The target is a PTS EIIB type-3 domain-containing protein from Eubacteriales.

Target sequence: MKKFLVICKNTGQATAFKRVVLEHSEDNNLPIKWFFADDKNYLNTISEEGVDLVLISPEVILIEKQIKEALDKKGIEYFSMKPIDFGLRRMEKLMPMLEPYINKQD

Starting nanobody (VHH), numbered sequentially along the chain: QVQLVETGGGLVQPGGSLKLSCAASGSIDDLFRMGWYRQAPGKQRELVATMRDDKSTISEDSVKGRFTISRDNAKNTVYLQMNSLKPEDTAVYYCNALGLDGQGDEYWGQGTQVTVSS

Backbone model:
């Protein structure tokens, strides 16, 4: 079971994205547990749960550099989602980015 | 905030039946998934069955055909009908709910004991 964290805000767009990734993962029996946290709480979530990958949403673009620096210090892998992939919930574009981390040996 | 209260546990003979109930209260507008986990003494907590708000269900193979999950939306309540109970079903059964809030909205009940014994 891999642990993926999405850093986002509590917007209608983020809620829609959360629903789609949860539905897609369950419908496809993916070995992923998803976490969601905002820019104020993501470090606490990482500390409490431990994560294998962080997806950075466009909602936190203004502090993206600080987020990447904090993740680099912790040795946590990440990528920034394109606004179109987040906003339109394009799972077909996200899945190739996720698949290497789903298959990664612990 | 969501609070979960389980009821319906007890002592039953092998082959018997029980129906568990879990009532949710509080801010329950966005519960994506509700369900049941169980933990036997000395074992890890394991999934029993879940139901999403679109009525999709997942259940563990060992309970398929014996346990049925259902929801009553008017009462904000999830049920687990347990038939053909076996001694290996003995555990504490926990209600679980997952919200769509971005703050880690997984909720747990306090658990209800189910004992299957002669």
């Amino acid at each position: 079971m891999k642990k993926f964290l999405v850093i986002c805000k509590n917007t209608g767009q983020a809620t829609a994205f959360k629903r789609v990734v949860l539905e897609h993962s369950e419908d496809n029996n993916l070995p992923i547990k998803w976490f969601f946290a905002d820019d104020k709480n993501y470090l606490n979530t990482i500390s409490e749960e431990g994560v294998d990958l962080v997806l950075i949403s466009p909602e936190v673009i203004l502090i993206e550099k600080q987020i990447k620096e904090a993740l680099d210090k912790k040795g946590i892998e990440y990528f920034s989602m394109k606004p179109i992939d987040f906003g339109l919930r394009r799972m077909e574009k996200l899945m190739p980015m996720l698949e290497p981390y789903i298959n990664k040996q612990d | 905030q969501v609070q979960l209260v389980e009821t319906g546990g007890g002592l039953v003979q092998p082959g018997g039946s029980l129906k568990l109930s879990c009532a949710a209260s509080g801010s329950i507008d966005d519960l994506f998934r509700m369900g049941w986990y169980r933990q036997a003494p000395g074992k890890q907590r394991e999934l029993v069955a879940t139901m999403r708000d679109d009525k999709s269900t997942i259940s563990e193979d060992s309970v398929k055909g014996r346990f049925t999950i259902s929801r009553d939306n008017a009462k904000n309540t999830v049920y687990l009908q347990m038939n053909s109970l076996k001694p290996e079903d003995t555990a504490v059964y926990y209600c679980n709910a997952l919200g769509l809030d971005g703050q880690g909205d997984e909720y747990w009940g306090q658990g209800t004991q189910v004992t299957v014994s002669s």

All structures and binding outcomes here are computed predictions, not measurements.

With F to Y at position 32 and D to E at position 53 in place, predicted binding falls. In the starting binder, F32 in CDR1 rests against target R19, L22 and E23, while D53 in CDR2 forms a salt bridge with target R19. The variant has no reliable pose to show which mutation is responsible, and the starting sequence remains the working design.

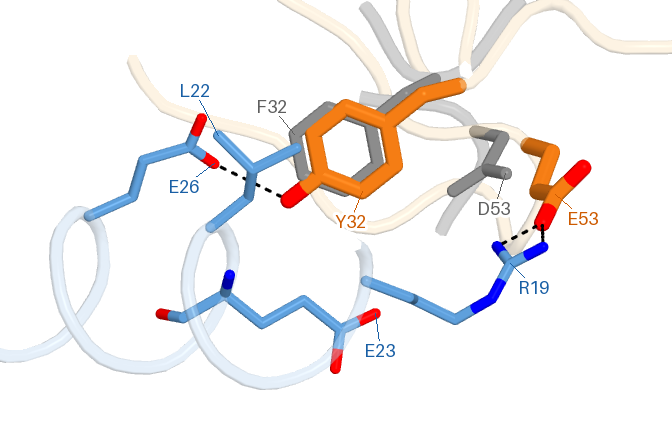
F to Y at position 32 and D to E at position 53, with old side chains gray, new ones orange and target R19, L22, E23 and E26 blue. Throughout, dashed lines are the polar contacts of just the one model drawn; the text counts only contacts that most of the models share.

Taken together, L to I at position 98, L to Y at position 100 and D to N at position 101 appear to strongly disfavor modelled binding. In CDR3, L98 contacts target L22, L100 lies across target T15, K18 and R19, and the backbones of L100 and D101 hydrogen-bond to target K18. Reshaping the leucines may spoil that fit, though the new contacts are uncertain. All three mutations are dropped.

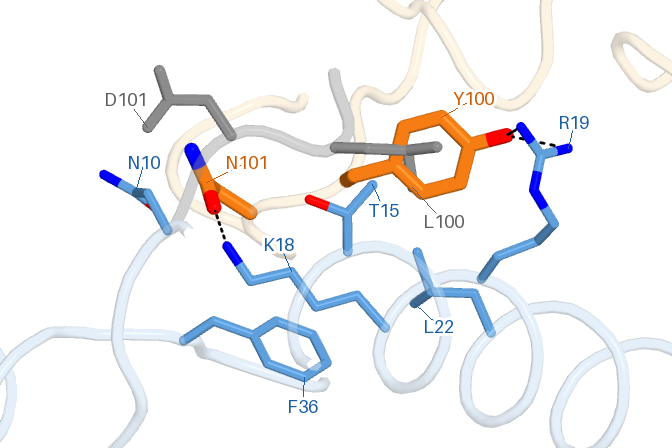
L to Y at position 100 and D to N at position 101, near target T15, K18, R19 and L22.

The way I see it, R to P at position 52 with D to W at position 101 is a large predicted loss for binding. Binder R52 in CDR2 leans on target E23 and forms salt bridges with target E26 and D27. Proline offers this acidic patch no charge and constrains the backbone, a plausible cost, but the variant cannot be placed reliably and the bulky tryptophan may also matter. Neither is kept.

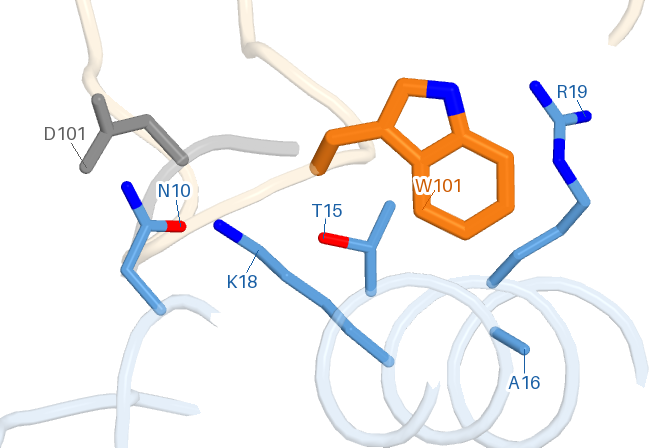
D to W at position 101, overlaid on the earlier pose beside target N10, T15, K18 and R19.

Mutating F to Y at position 32 and Q to N at position 103 is predicted to render the binder more potent. Y32 retains the ring's contacts, extends to target E26, and adds hydrogen bonds to that residue and the backbone of target E23. In CDR3, Q103 hydrogen-bonds to target D38 and N41, whereas the shorter N103 sits against target A37 and bonds to the D38 backbone. A ring tipped with a hydroxyl seems suited to a helix mixing leucine and glutamates, but either mutation could supply the gain. Both enter the working design.

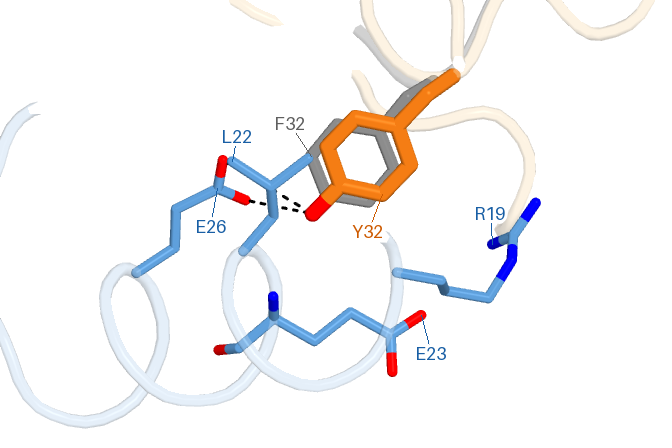
F to Y at position 32, with target R19, L22, E23 and E26.

For L to F at position 31, D to R at position 101 and G to L at position 104, the computed binding outlook is likely negative. Binder L31 in CDR1 has no stable contact, D101 now only grazes target N10 and K18, and G104 in CDR3 brushes target F36. With little to lose and no dependable pose for the variant, the contacts do not explain the result. The working design stands.

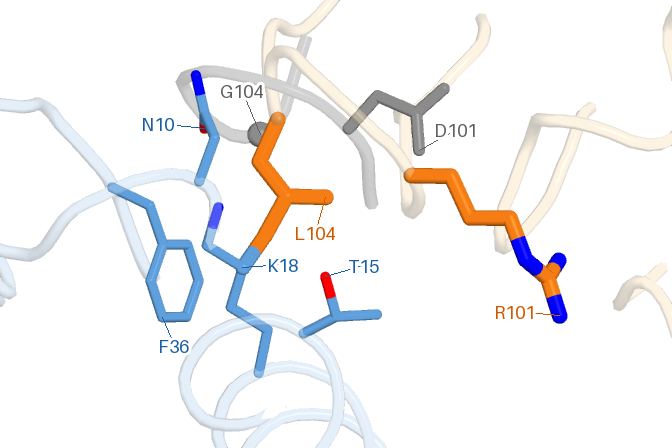
G to L at position 104 and D to R at position 101, with target N10, T15, K18 and F36.

The predicted effect of Y to F at position 32 and R to S at position 33 is strongly detrimental. The first removes the binder's hydrogen-bonding hydroxyl, and the second removes the charge behind a salt bridge to target E26. The resulting pose is unresolved, but I infer that CDR1 loses much of its hold on that glutamate. Y32 and R33 stay.

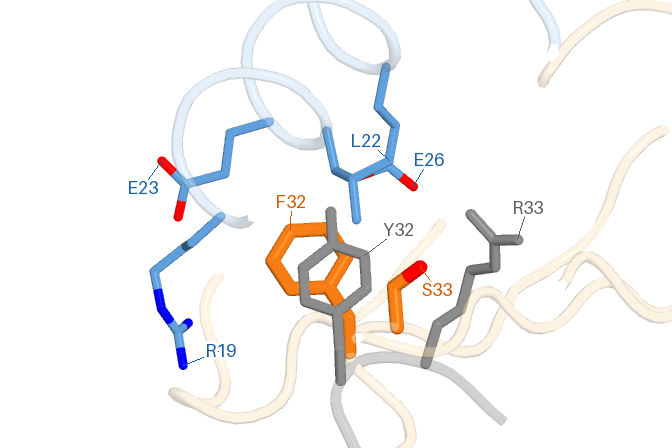
Y to F at position 32 and R to S at position 33, beside target R19, L22, E23 and E26.

With Y to L at position 32 and N to Y at position 103 in place, expected binding falls sharply. Leucine cannot reproduce the hydrogen bonds from binder Y32 to target E23 and E26, and tyrosine may be too large where N103 meets target A37 and D38. Without a trustworthy pose both explanations are conjecture, and the variant is set aside.

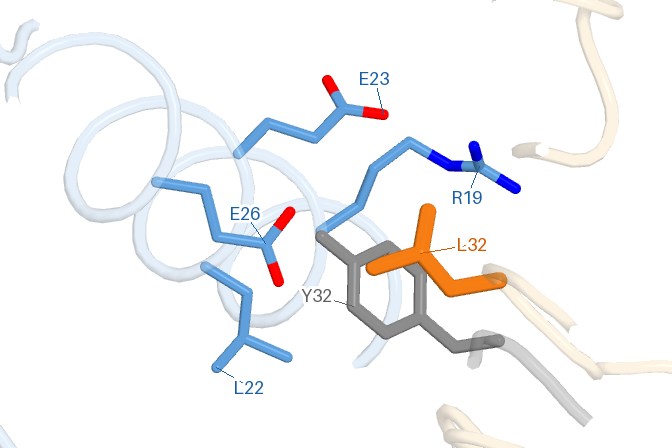
Y to L at position 32, with target R19, L22, E23 and E26.

Taken on their own, D to R at position 101 and G to L at position 104 appear to favor modelled binding. Binder R101 is as marginal to the interface as the aspartate, but L104 settles against target L22 and F36, where glycine hardly reaches. Binder N103 gains contact with target F35 and a hydrogen bond to the F36 backbone. In exchange, binder L98 leaves target L22, E106 loses its salt bridge to target K33, and D53 approaches the like charge of target E23.

Covering hydrophobic surface with leucine is the likeliest benefit, although neither mutation is tested alone. Both are carried forward. The earlier unfavorable variant with this pair differs only by F31, which implicates that phenylalanine in this background.

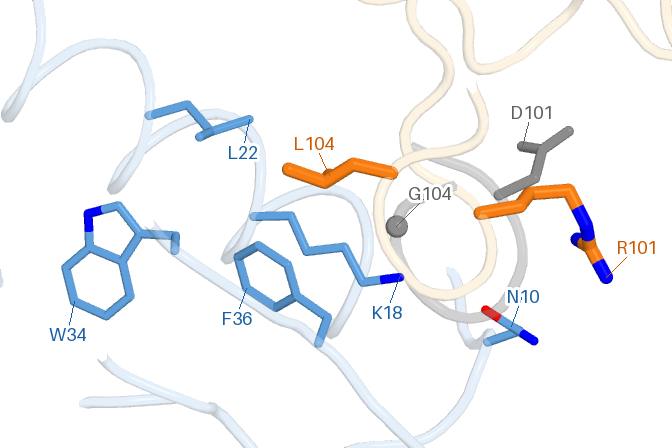
G to L at position 104 and D to R at position 101, with target N10, K18, L22, W34 and F36.

As I read it, R to Y at position 52, L to I at position 100 and N to Y at position 103 amount to a large loss in predicted binding. Tyrosine cannot replace the salt bridges of binder R52. Isoleucine branches near a backbone that bonds to target K18, and a ring at 103 could crowd target F35 and F36. No clear pose emerges to separate these possibilities, and none of the mutations is retained.

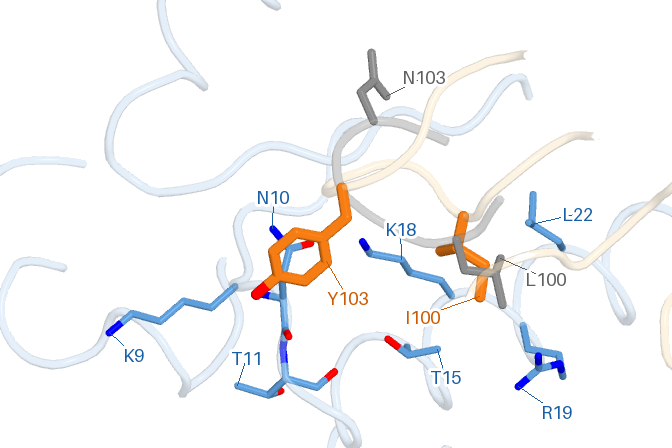
N to Y at position 103 and L to I at position 100, overlaid on the earlier pose near target N10, T15, K18 and R19.

Mutating R to Y at position 101, G to P at position 102 and N to G at position 103 is predicted to render the binder far less potent. Binder R101 makes little contact, but the G102 backbone hydrogen-bonds to target N10 and K18, and N103 lies along the target strand at F35 and F36. Proline removes a backbone NH and restricts the loop, while glycine removes the side chain at 103. Either could unseat CDR3, though its new placement is uncertain. The working design is unchanged.

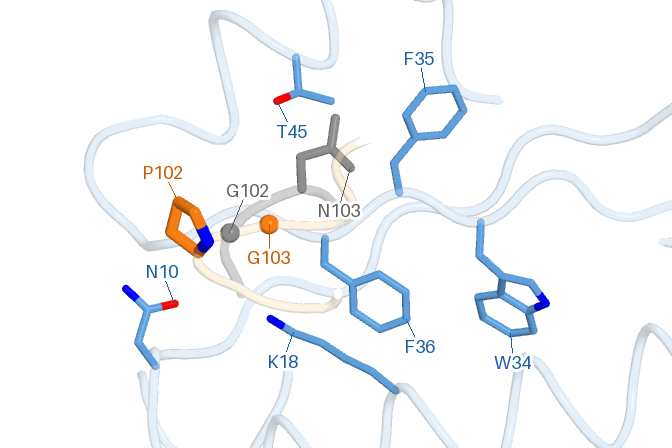
N to G at position 103 and G to P at position 102, with target N10, K18, F35 and F36.

For D to L at position 30, R to H at position 52 and G to Q at position 102, the computed binding outlook is strongly negative. Binder D30 in CDR1 only skims target T15, so I suspect the other sites, with no firm pose to confirm it. Histidine is shorter than arginine and mostly neutral, a poor partner for target E26 and D27, and glutamine may resist the backbone shape of binder G102. The variant is discarded.

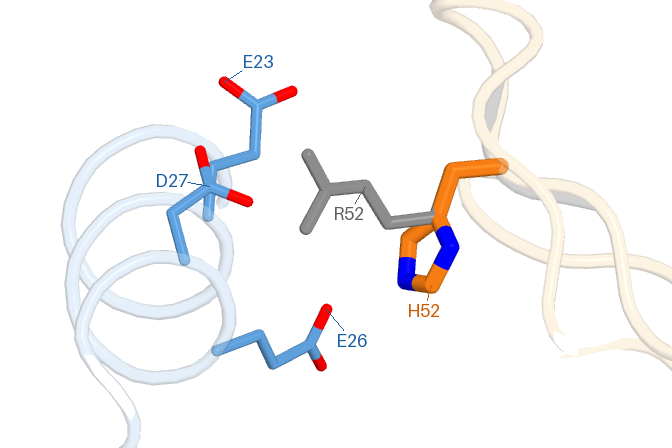
R to H at position 52, overlaid on the earlier pose with target E23, E26 and D27.

The modelled effect of L to M at position 100 and G to S at position 102 is strongly detrimental. Binder M100 still touches target K18 and R19, but trades T15 for L22 and loses the backbone hydrogen bond to K18. S102 loses the glycine's bonds to target N10 and K18, and N103 gives up target F35 and the bond to F36. New contacts from binder R52 to the target E23 backbone and from L104 to target W34 evidently do not compensate. This suggests that the backbone bonds of CDR3 matter greatly and are easily disturbed. L100 and G102 stay.

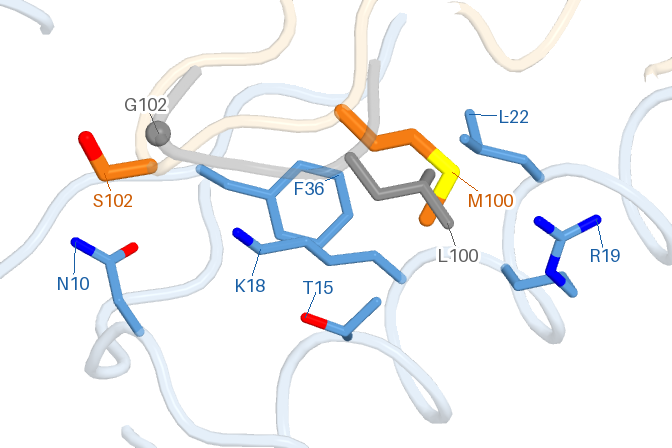
L to M at position 100 and G to S at position 102, with target N10, T15, K18, R19, L22 and F36.

With D to S at position 54 in place, predicted binding rises. Binder D54 in CDR2 holds a negative charge close to target E23, whereas S54 makes no lasting contact. Relief of repulsion is the natural inference, and the gain comes even though binder D53 loses its salt bridge to target R19. S54 joins the working design.

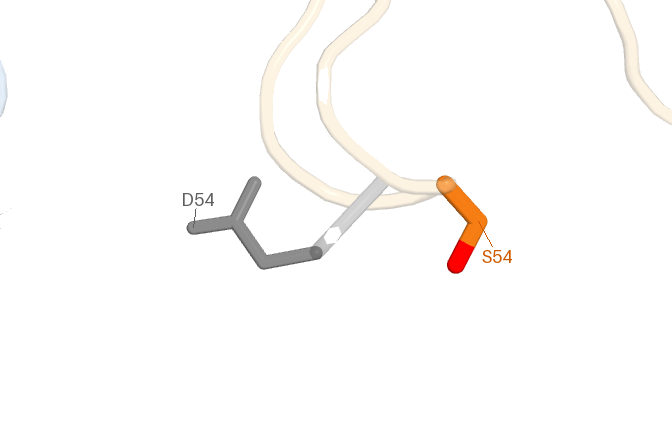
D to S at position 54, with the old binder overlaid on the new pose and no target residue near enough to draw.

Taken as a set, L to F at position 31, K to G at position 55 and D to E at position 105 appear to favor computed binding. Binder L31 by now makes a backbone hydrogen bond to target R19, which F31 merely brushes. Positions 55 in CDR2 and 105 in CDR3 have no steady contact before or after. The salt bridge from binder D53 to target R19 returns, perhaps through an indirect adjustment of the loops. All three are carried forward, though F31 cannot be assumed helpful given its earlier showing.

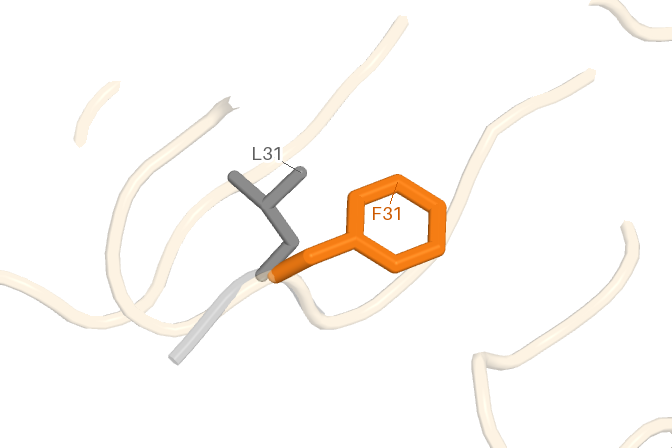
L to F at position 31, with no target residue near enough to draw.

The way I see it, D to L at position 30 with D to E at position 53 is a predicted loss for binding. Binder D30 now rests on target T15, as does L30. E53 preserves the salt bridge to target R19 and even avoids the like charge of target E23, so the contacts do not account for the decline. Glutamate at 53 also features in the first variant but is never isolated. Both aspartates stay.

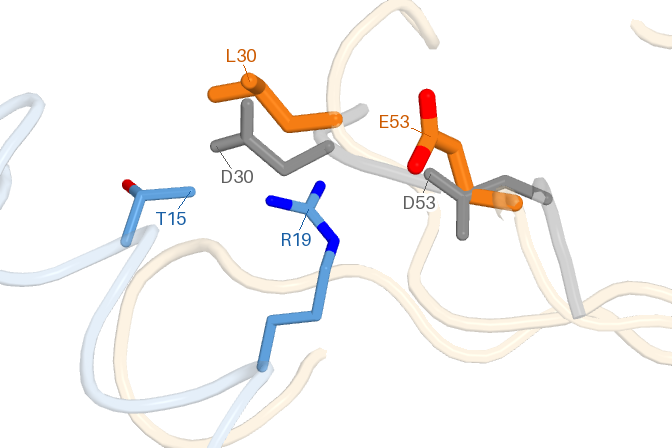
D to E at position 53 and D to L at position 30, with target T15 and R19.

Mutating R to V at position 52 and I to V at position 58 is expected to render the binder far less potent. V52 scarcely reaches target E26 and loses the arginine's salt bridges and its contact with target E23. Also in CDR2, V58 no longer meets target E26 as isoleucine does. The pose shifts and binder Y32 comes off target R19, consistent with the loss of an anchor. Neither mutation is kept.

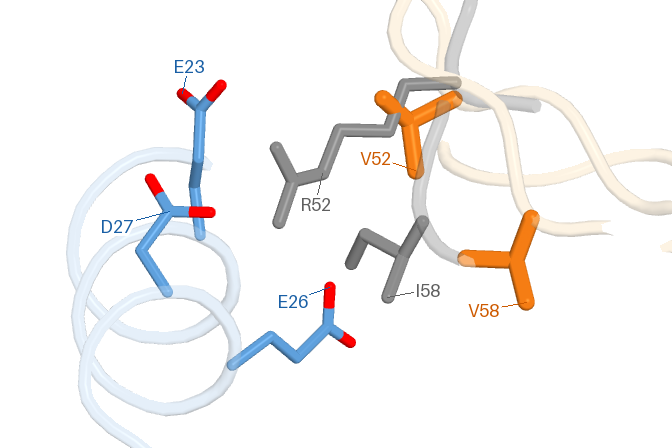
R to V at position 52 and I to V at position 58, with target E23, E26 and D27.

The best design overall carries F31, Y32, S54, G55, R101, N103, L104 and E105. It is predicted to bind far better than the start, with a confidently modelled interface.

Final sequence: QVQLVETGGGLVQPGGSLKLSCAASGSIDDFYRMGWYRQAPGKQRELVATMRDSGSTISEDSVKGRFTISRDNAKNTVYLQMNSLKPEDTAVYYCNALGLRGNLEEYWGQGTQVTVSS

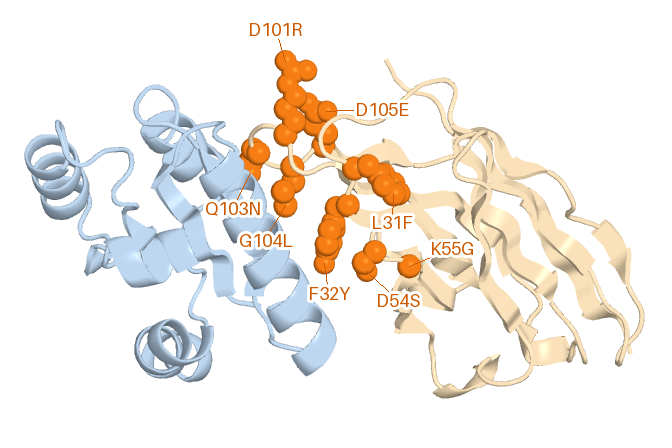
The final complex, with the target pale blue, the binder pale orange and side chains that differ from the start as orange spheres.

At the target's acidic patch of E23, E26 and D27, the predictions favor long positive side chains and hydrogen-bond donors: binder R33, R52 and Y32, supported by the hydrophobic I58. They prefer neutral serine to aspartate at binder position 54, while aspartates remain suitable at 53, facing target R19, and at 30, against target T15.

In CDR3 they favor leucine at 100 across target T15, K18 and R19, and glycine at 102 for backbone bonds to target N10 and K18. A compact asparagine at 103 suits the target strand at F35 and F36, and leucine at 104 covers target L22 and F36.

They argue against replacing binder R52, L100 or G102, stripping the polar groups from 32 and 33, or putting tyrosine at 103. Every variant that does so is predicted to bind far worse, although each carries more than one mutation, so the individual costs remain uncertain.